Researcher: The target is ribonuclease P protein component 2 from Pyrococcus furiosus.

Target sequence: MSERPKTLPPTLRDKKRYIAFKVISENQFNKDEIKEAIWNACLRTLGELGTAKAKPWLIKFDETTQTGIIRCDRNHVYDVIFSLTLVSDINGNKAIIKVLGVSGTIKRLKRKFLSQFGWR

Starting minibinder: DRERRRKLEESVERFLIDYTNFTEELYYLEAKADPEDRRILEEFREILQEAARAKFRDFRRALEEVDQ

Backbone model:
């Protein structure tokens, strides 16, 4: 008997999208600060239900370049991006989040939007 | 239909990404401005955010109509 899949079928796994972003600020932030900022931005804009539907998740953040990757639900990319556009400070420090691009795979996202920052 | 939804999604995605580029420009202008000019730029940013909220609500409504 073949090995049972441990994850959802491919068509269900394709329900995700990836957002590349850069934080613009005079301050350098760590991954935990950015994770909280993204989550709070979505909560303020979308509410608890909207955030739960959008499923924003910080995949990776490079503290040196202040760039990173957010995963979210395919149908709520705009909700997440819009939430990010409303950020004006992080932990009391003036900051904005610039969206660099969106892709269906991390590999393509890195190649198109993050290679200039030394990703991979 | 699906093509109409996809084109609408692409348009809004492009708009939001362009808007983040603009907010970056505003950030640097605010950082360089004298205190009086900075206050004016901050007020302008708030006005733009309100306009962006209104446009985003229109987009969400348009998507809901296409999905129905």

Modeller: All structures and binding outcomes here are computed predictions rather than laboratory measurements.

Researcher: Is the T23M/Y28L variant going to bind the target worse than the starting design?

Modeller: Yes, it is predicted to bind worse, so neither edit stays. On the binder's first helix, Met23 only grazes target Ile96, as threonine does. Binder Tyr28 rests against target Ile24, and leucine loses that contact. The missing ring may be the cost, though the edits aren't separated.

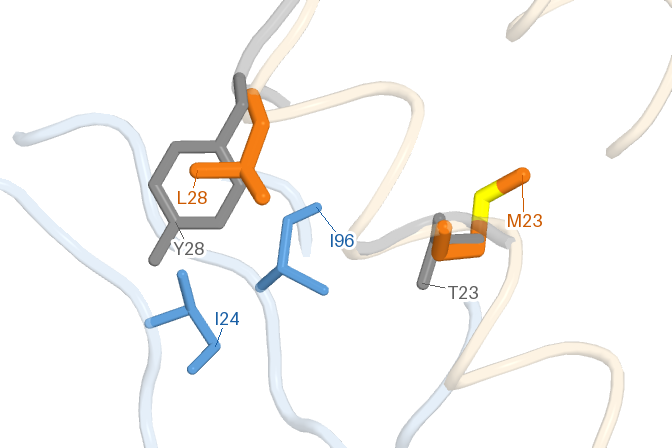
T23M/Y28L near target Ile24 and Ile96, with old side chains gray, new ones orange and target residues blue. Only one of the repeated predictions is pictured each time, with dashes for its possible hydrogen bonds; only those that persist from model to model count as bonds in the text.

Researcher: Tell me what V12T/I17L/Q49E does to affinity.

Modeller: It leaves predicted affinity about unchanged, and the starting design remains the incumbent. On the first helix, binder position 12 trades target Tyr78 for Phe82, and position 17 loses target Val99. On the second, Glu49 only brushes target Leu86 and Ser88, whereas glutamine sits against Leu86. New contacts from binder Phe15 and Lys55 to target Phe82 may offset the losses.

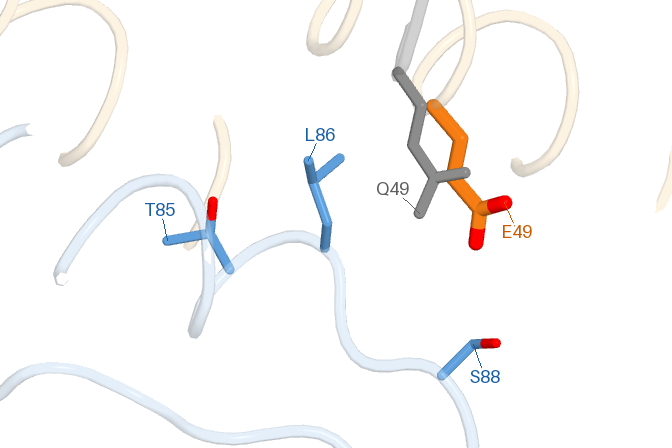
Q49E with target Thr85, Leu86 and Ser88.

Researcher: Does F44L/Q49E/A52F make this binder stickier?

Modeller: No, it is modelled as less sticky and is dropped. All these edits lie on the second helix. Binder Phe52 reaches target Phe82 and Thr85, where alanine only skims Phe82, but Glu49 loses target Leu86, and position 44 has no stable contact either way. Binder Leu16 also loses target Phe82, so the added ring may displace existing packing.

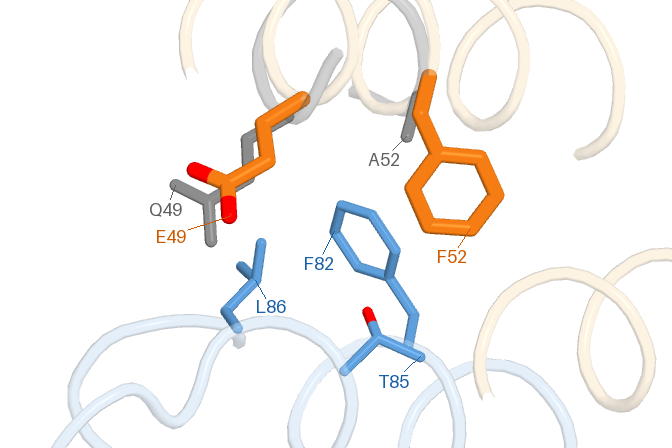
A52F/Q49E with target Phe82, Thr85 and Leu86.

Researcher: Relative to the incumbent, is K7R/T20S a tighter or a looser binder?

Modeller: Tighter in the prediction, so it becomes the incumbent. Both edits are on the first helix, where position 7 makes no lasting target contact as lysine or arginine. Binder Ser20 keeps threonine's hydrogen bond to the backbone of target Val99 but gives up packing against Thr85, Lys98 and Val99. These contacts don't explain the gain, and neither edit can take sole credit.

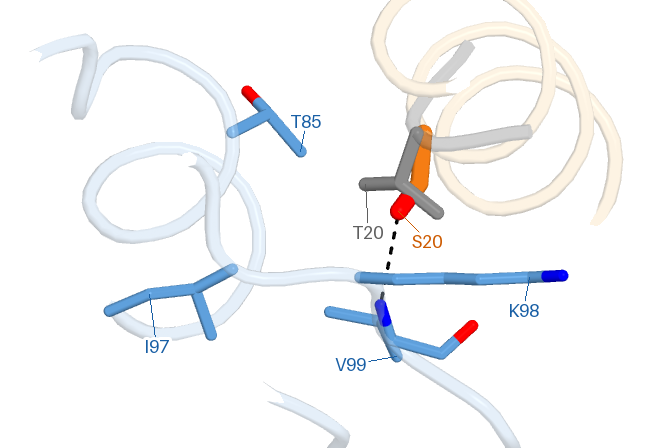
T20S with target Thr85, Ile97, Lys98 and Val99.

Researcher: Any binding penalty from N21Q/E24Q/Q49L?

Modeller: Yes, a large predicted penalty, so the incumbent stands. Binder Glu24 forms a salt bridge with target Lys98, which Gln24 replaces with a hydrogen bond. Gln21 also bonds to that lysine, which asparagine only grazes, and Leu49 keeps the contact with target Leu86. Losing the charge pair may contribute, but binder Val12 and Glu13 also leave target Tyr78, so the cause is uncertain.

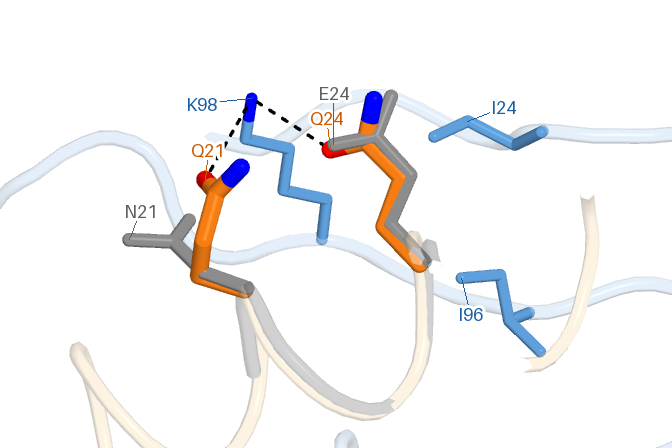
E24Q/N21Q with target Ile24, Ile96 and Lys98.

Researcher: Were the binder to carry E24I/Y27L, how would it fare against the target?

Modeller: Likely far worse than the incumbent, which stays. The edits remove the charge facing target Lys98 and the ring of binder Tyr27. That first-helix tyrosine lies against target Ile24, Ser25, Lys94 and Ile96 and hydrogen-bonds to the Glu26 backbone. The variant has no reliably predicted placement, so blaming either loss is an inference.

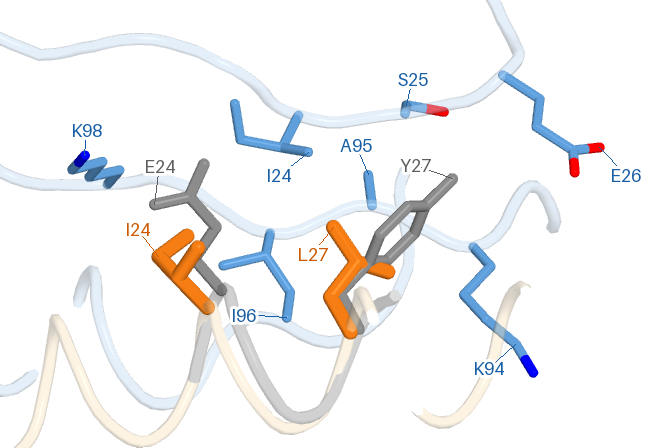
Y27L/E24I with target Ile24, Glu26, Lys94, Ile96 and Lys98.

Researcher: Is the V12T/Y27F variant going to bind worse?

Modeller: Yes, the prediction is worse, and it is set aside. Binder Phe27 keeps target Ile24, Lys94 and Ile96 but loses Ser25 and, lacking a hydroxyl, the bond to Glu26. Thr12 still meets target Tyr78, as valine does, while binder Glu9 and Glu13 lose that ring. Either end of the first helix could be responsible.

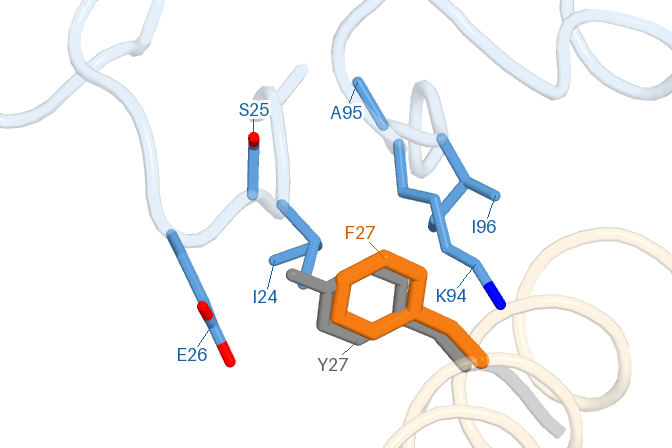
Y27F with target Ile24, Ser25, Glu26, Lys94 and Ile96.

Researcher: Tell me what V12W/E24L does to affinity.

Modeller: Computed affinity stays about the same, so the incumbent holds. Binder Trp12 keeps target Tyr78 and adds Phe82. Leu24 gives up the salt bridge to target Lys98 and lies against Ile24 and Ile96, while binder Ser20 loses its bond to target Val99. Added hydrophobic contact may compensate, which suggests the salt bridge is replaceable in some settings.

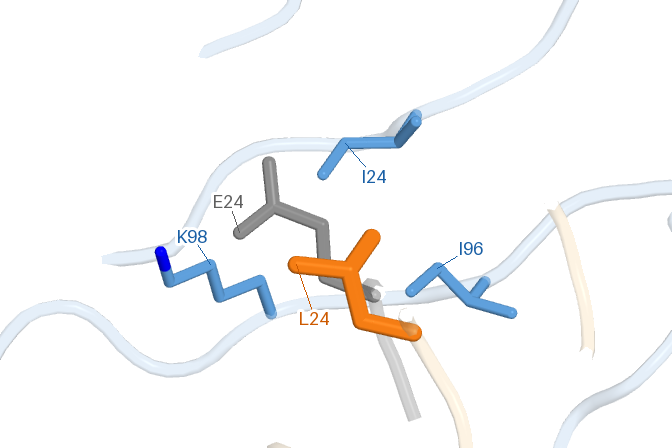
E24L with target Ile24, Ile96 and Lys98.

Researcher: Does L16M/Y27S/R53V make the binder stickier?

Modeller: No, it is expected to be far less sticky, and nothing carries forward. In the incumbent, binder Leu16 nestles among target Tyr78, Ile81 and Phe82, and binder Arg53 leans on Phe82. The variant can't be placed with confidence, so its contacts are unknown. As with E24I/Y27L, a large drop accompanies loss of the ring at binder position 27, which implicates that ring without isolating it.

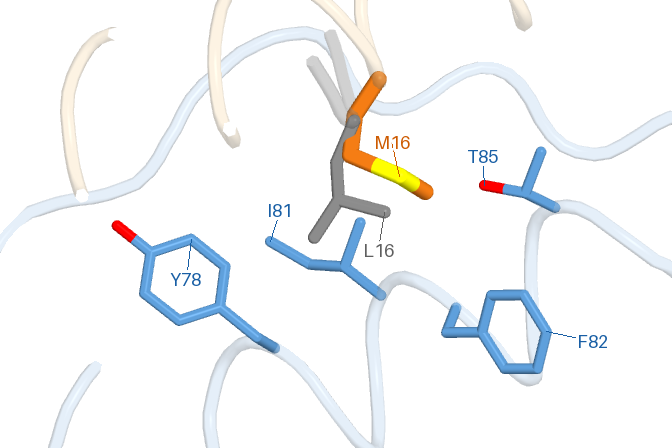
L16M with target Tyr78, Ile81, Phe82 and Thr85.

Researcher: Is L16F/Y28F tighter or looser than the incumbent?

Modeller: Neither; modelled affinity roughly matches, so the edits aren't kept. Binder Phe16 retains target Phe82 but loses leucine's contacts with Tyr78 and Ile81, so extra bulk brings no wider coverage. Phe28 meets target Ile24 just as tyrosine does, suggesting that this contact needs no hydroxyl.

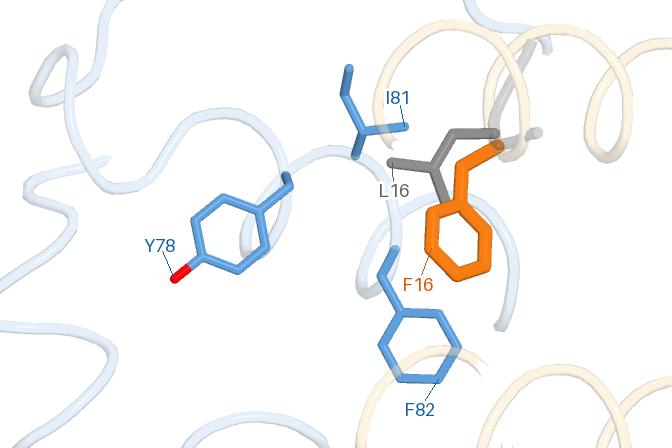
L16F with target Tyr78, Ile81 and Phe82.

Researcher: Any binding penalty from Y28L/R53L?

Modeller: Yes, a large one is predicted, and the incumbent stays. Binder Leu53 preserves arginine's contact with target Phe82, but Leu28 again fails to hold target Ile24. Binder Val12 and Glu13 also lose target Tyr78. Both Y28L variants fall behind while the Y28F variant holds level, so a ring probably suits position 28, though R53L may add to the damage.

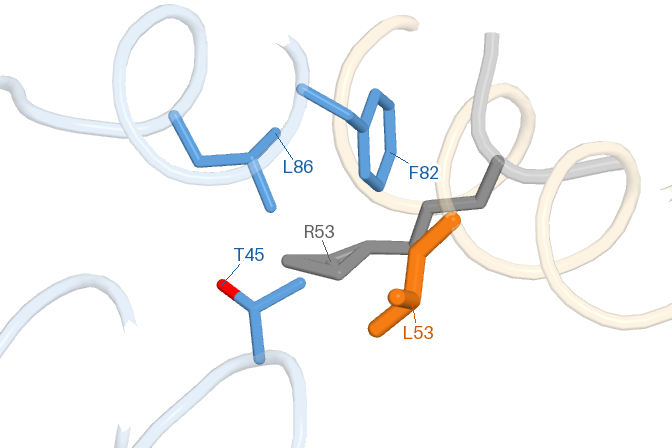
R53L with target Thr45, Phe82 and Leu86.

Researcher: Were the binder to carry I17M/S20T/N21D, how would it fare?

Modeller: Likely worse than the incumbent, so it is dropped. Binder Met17 only skims target Val99 and Leu100, where isoleucine sits against Val99. Thr20 touches target Lys98 but lacks serine's bond to the Val99 backbone. Asp21, despite its negative charge, hardly engages that lysine, much like asparagine. A poorer fit along this stretch of the target may explain the decline.

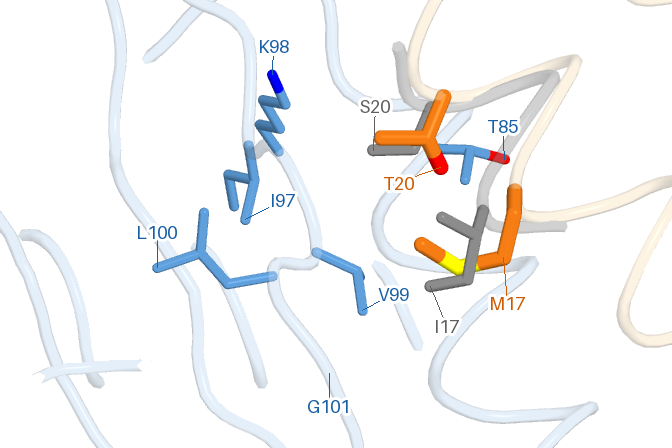
S20T/I17M with target Thr85, Lys98, Val99 and Leu100.

Researcher: Is I17M alone going to bind worse?

Modeller: No, it is predicted to bind better and becomes the incumbent. Binder Met17 contacts target Val99, as isoleucine does. Its flexible, unbranched chain may settle more comfortably, but the contacts show no clear reason. The gain does belong to this edit, which points to S20T, N21D or their combination as the previous variant's problem.

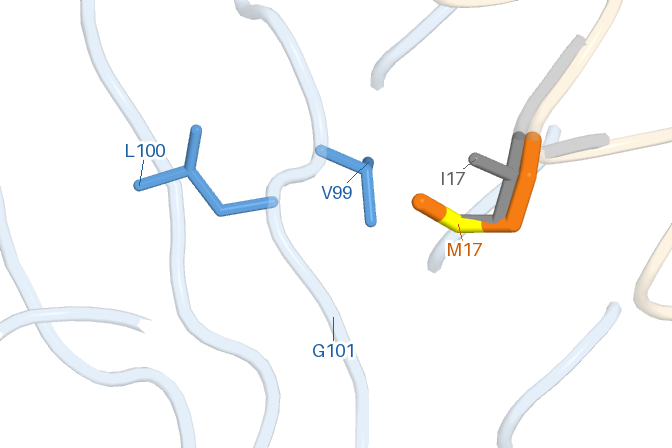
I17M with target Val99, Leu100 and Gly101.

Researcher: Tell me what M17E/Y27F/E43R does to affinity.

Modeller: It raises predicted affinity, and all the edits are kept. Binder Glu17 loses methionine's contact with target Val99, and position 43, on the second helix, has no stable contact before or after. Phe27 loses the bond to target Glu26 but holds Ile24, Ser25, Lys94 and Ile96. Elsewhere, binder Ser20 loses its bond to target Val99, binder Glu13 gains one to target Tyr78, and binder Phe15 and Tyr19 reach target Phe82. Those gains may outweigh the losses, but no single edit can be credited.

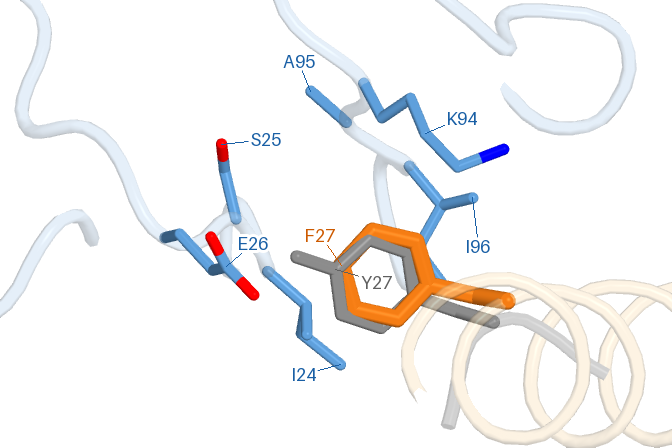
Y27F with target Ile24, Ser25, Glu26, Lys94 and Ile96.

Researcher: Which design is best overall?

Modeller: That last variant, which carries K7R/I17E/T20S/Y27F/E43R relative to the start. It is predicted to bind far better than the starting design, with a confidently modelled interface.

Final sequence: DRERRRRLEESVERFLEDYSNFTEELFYLEAKADPEDRRILERFREILQEAARAKFRDFRRALEEVDQ

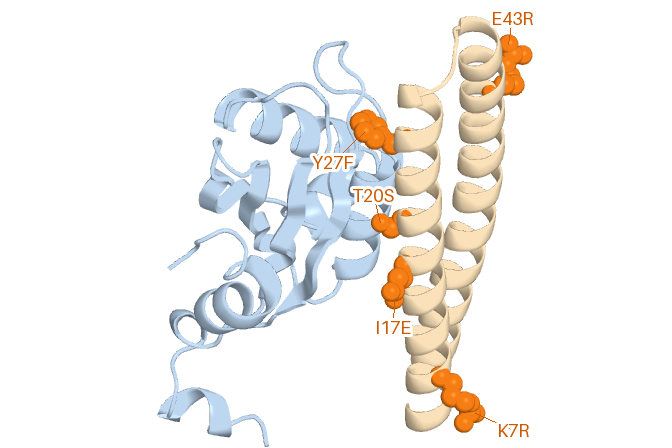
The final complex, with the target pale blue, the binder pale orange and side chains that differ from the start as orange spheres.

Researcher: What does this target want from a binder?

Modeller: The predictions favor hydrophobic and aromatic cover over the target's helical patch of Tyr78, Ile81, Phe82, Thr85 and Leu86. Binder Val12, Phe15, Leu16, Tyr19, Phe56 and Leu63 supply much of it, helped by Gln49, Ala52 and Arg53. Toward the target's strands, they favor aromatic rings at binder positions 27 and 28, both against target Ile24 and the former also against Ile96. The tyrosine hydroxyls look dispensable in some settings, although Y27F appears in both a loss and a gain.

Polar partners surround this packing. Binder Glu24 pairs with target Lys98, Glu30 with target Lys94, and Arg60 with target Asp79, while binder Ser20 and Asn21 hydrogen-bond to target Lys98. Serine looks preferable to threonine at binder position 20, though it never changes alone. Position 17 favors methionine over isoleucine, yet its target contact isn't essential.

The predictions argue most against replacing the binder's ring at 27 with leucine or serine, or the one at 28 with leucine. They also discourage removing the charge of binder Glu24 without compensating packing, and show no gain from variants with bigger rings at 12, 16 or 52. These cautions all come from combined edits, so each remains an inference.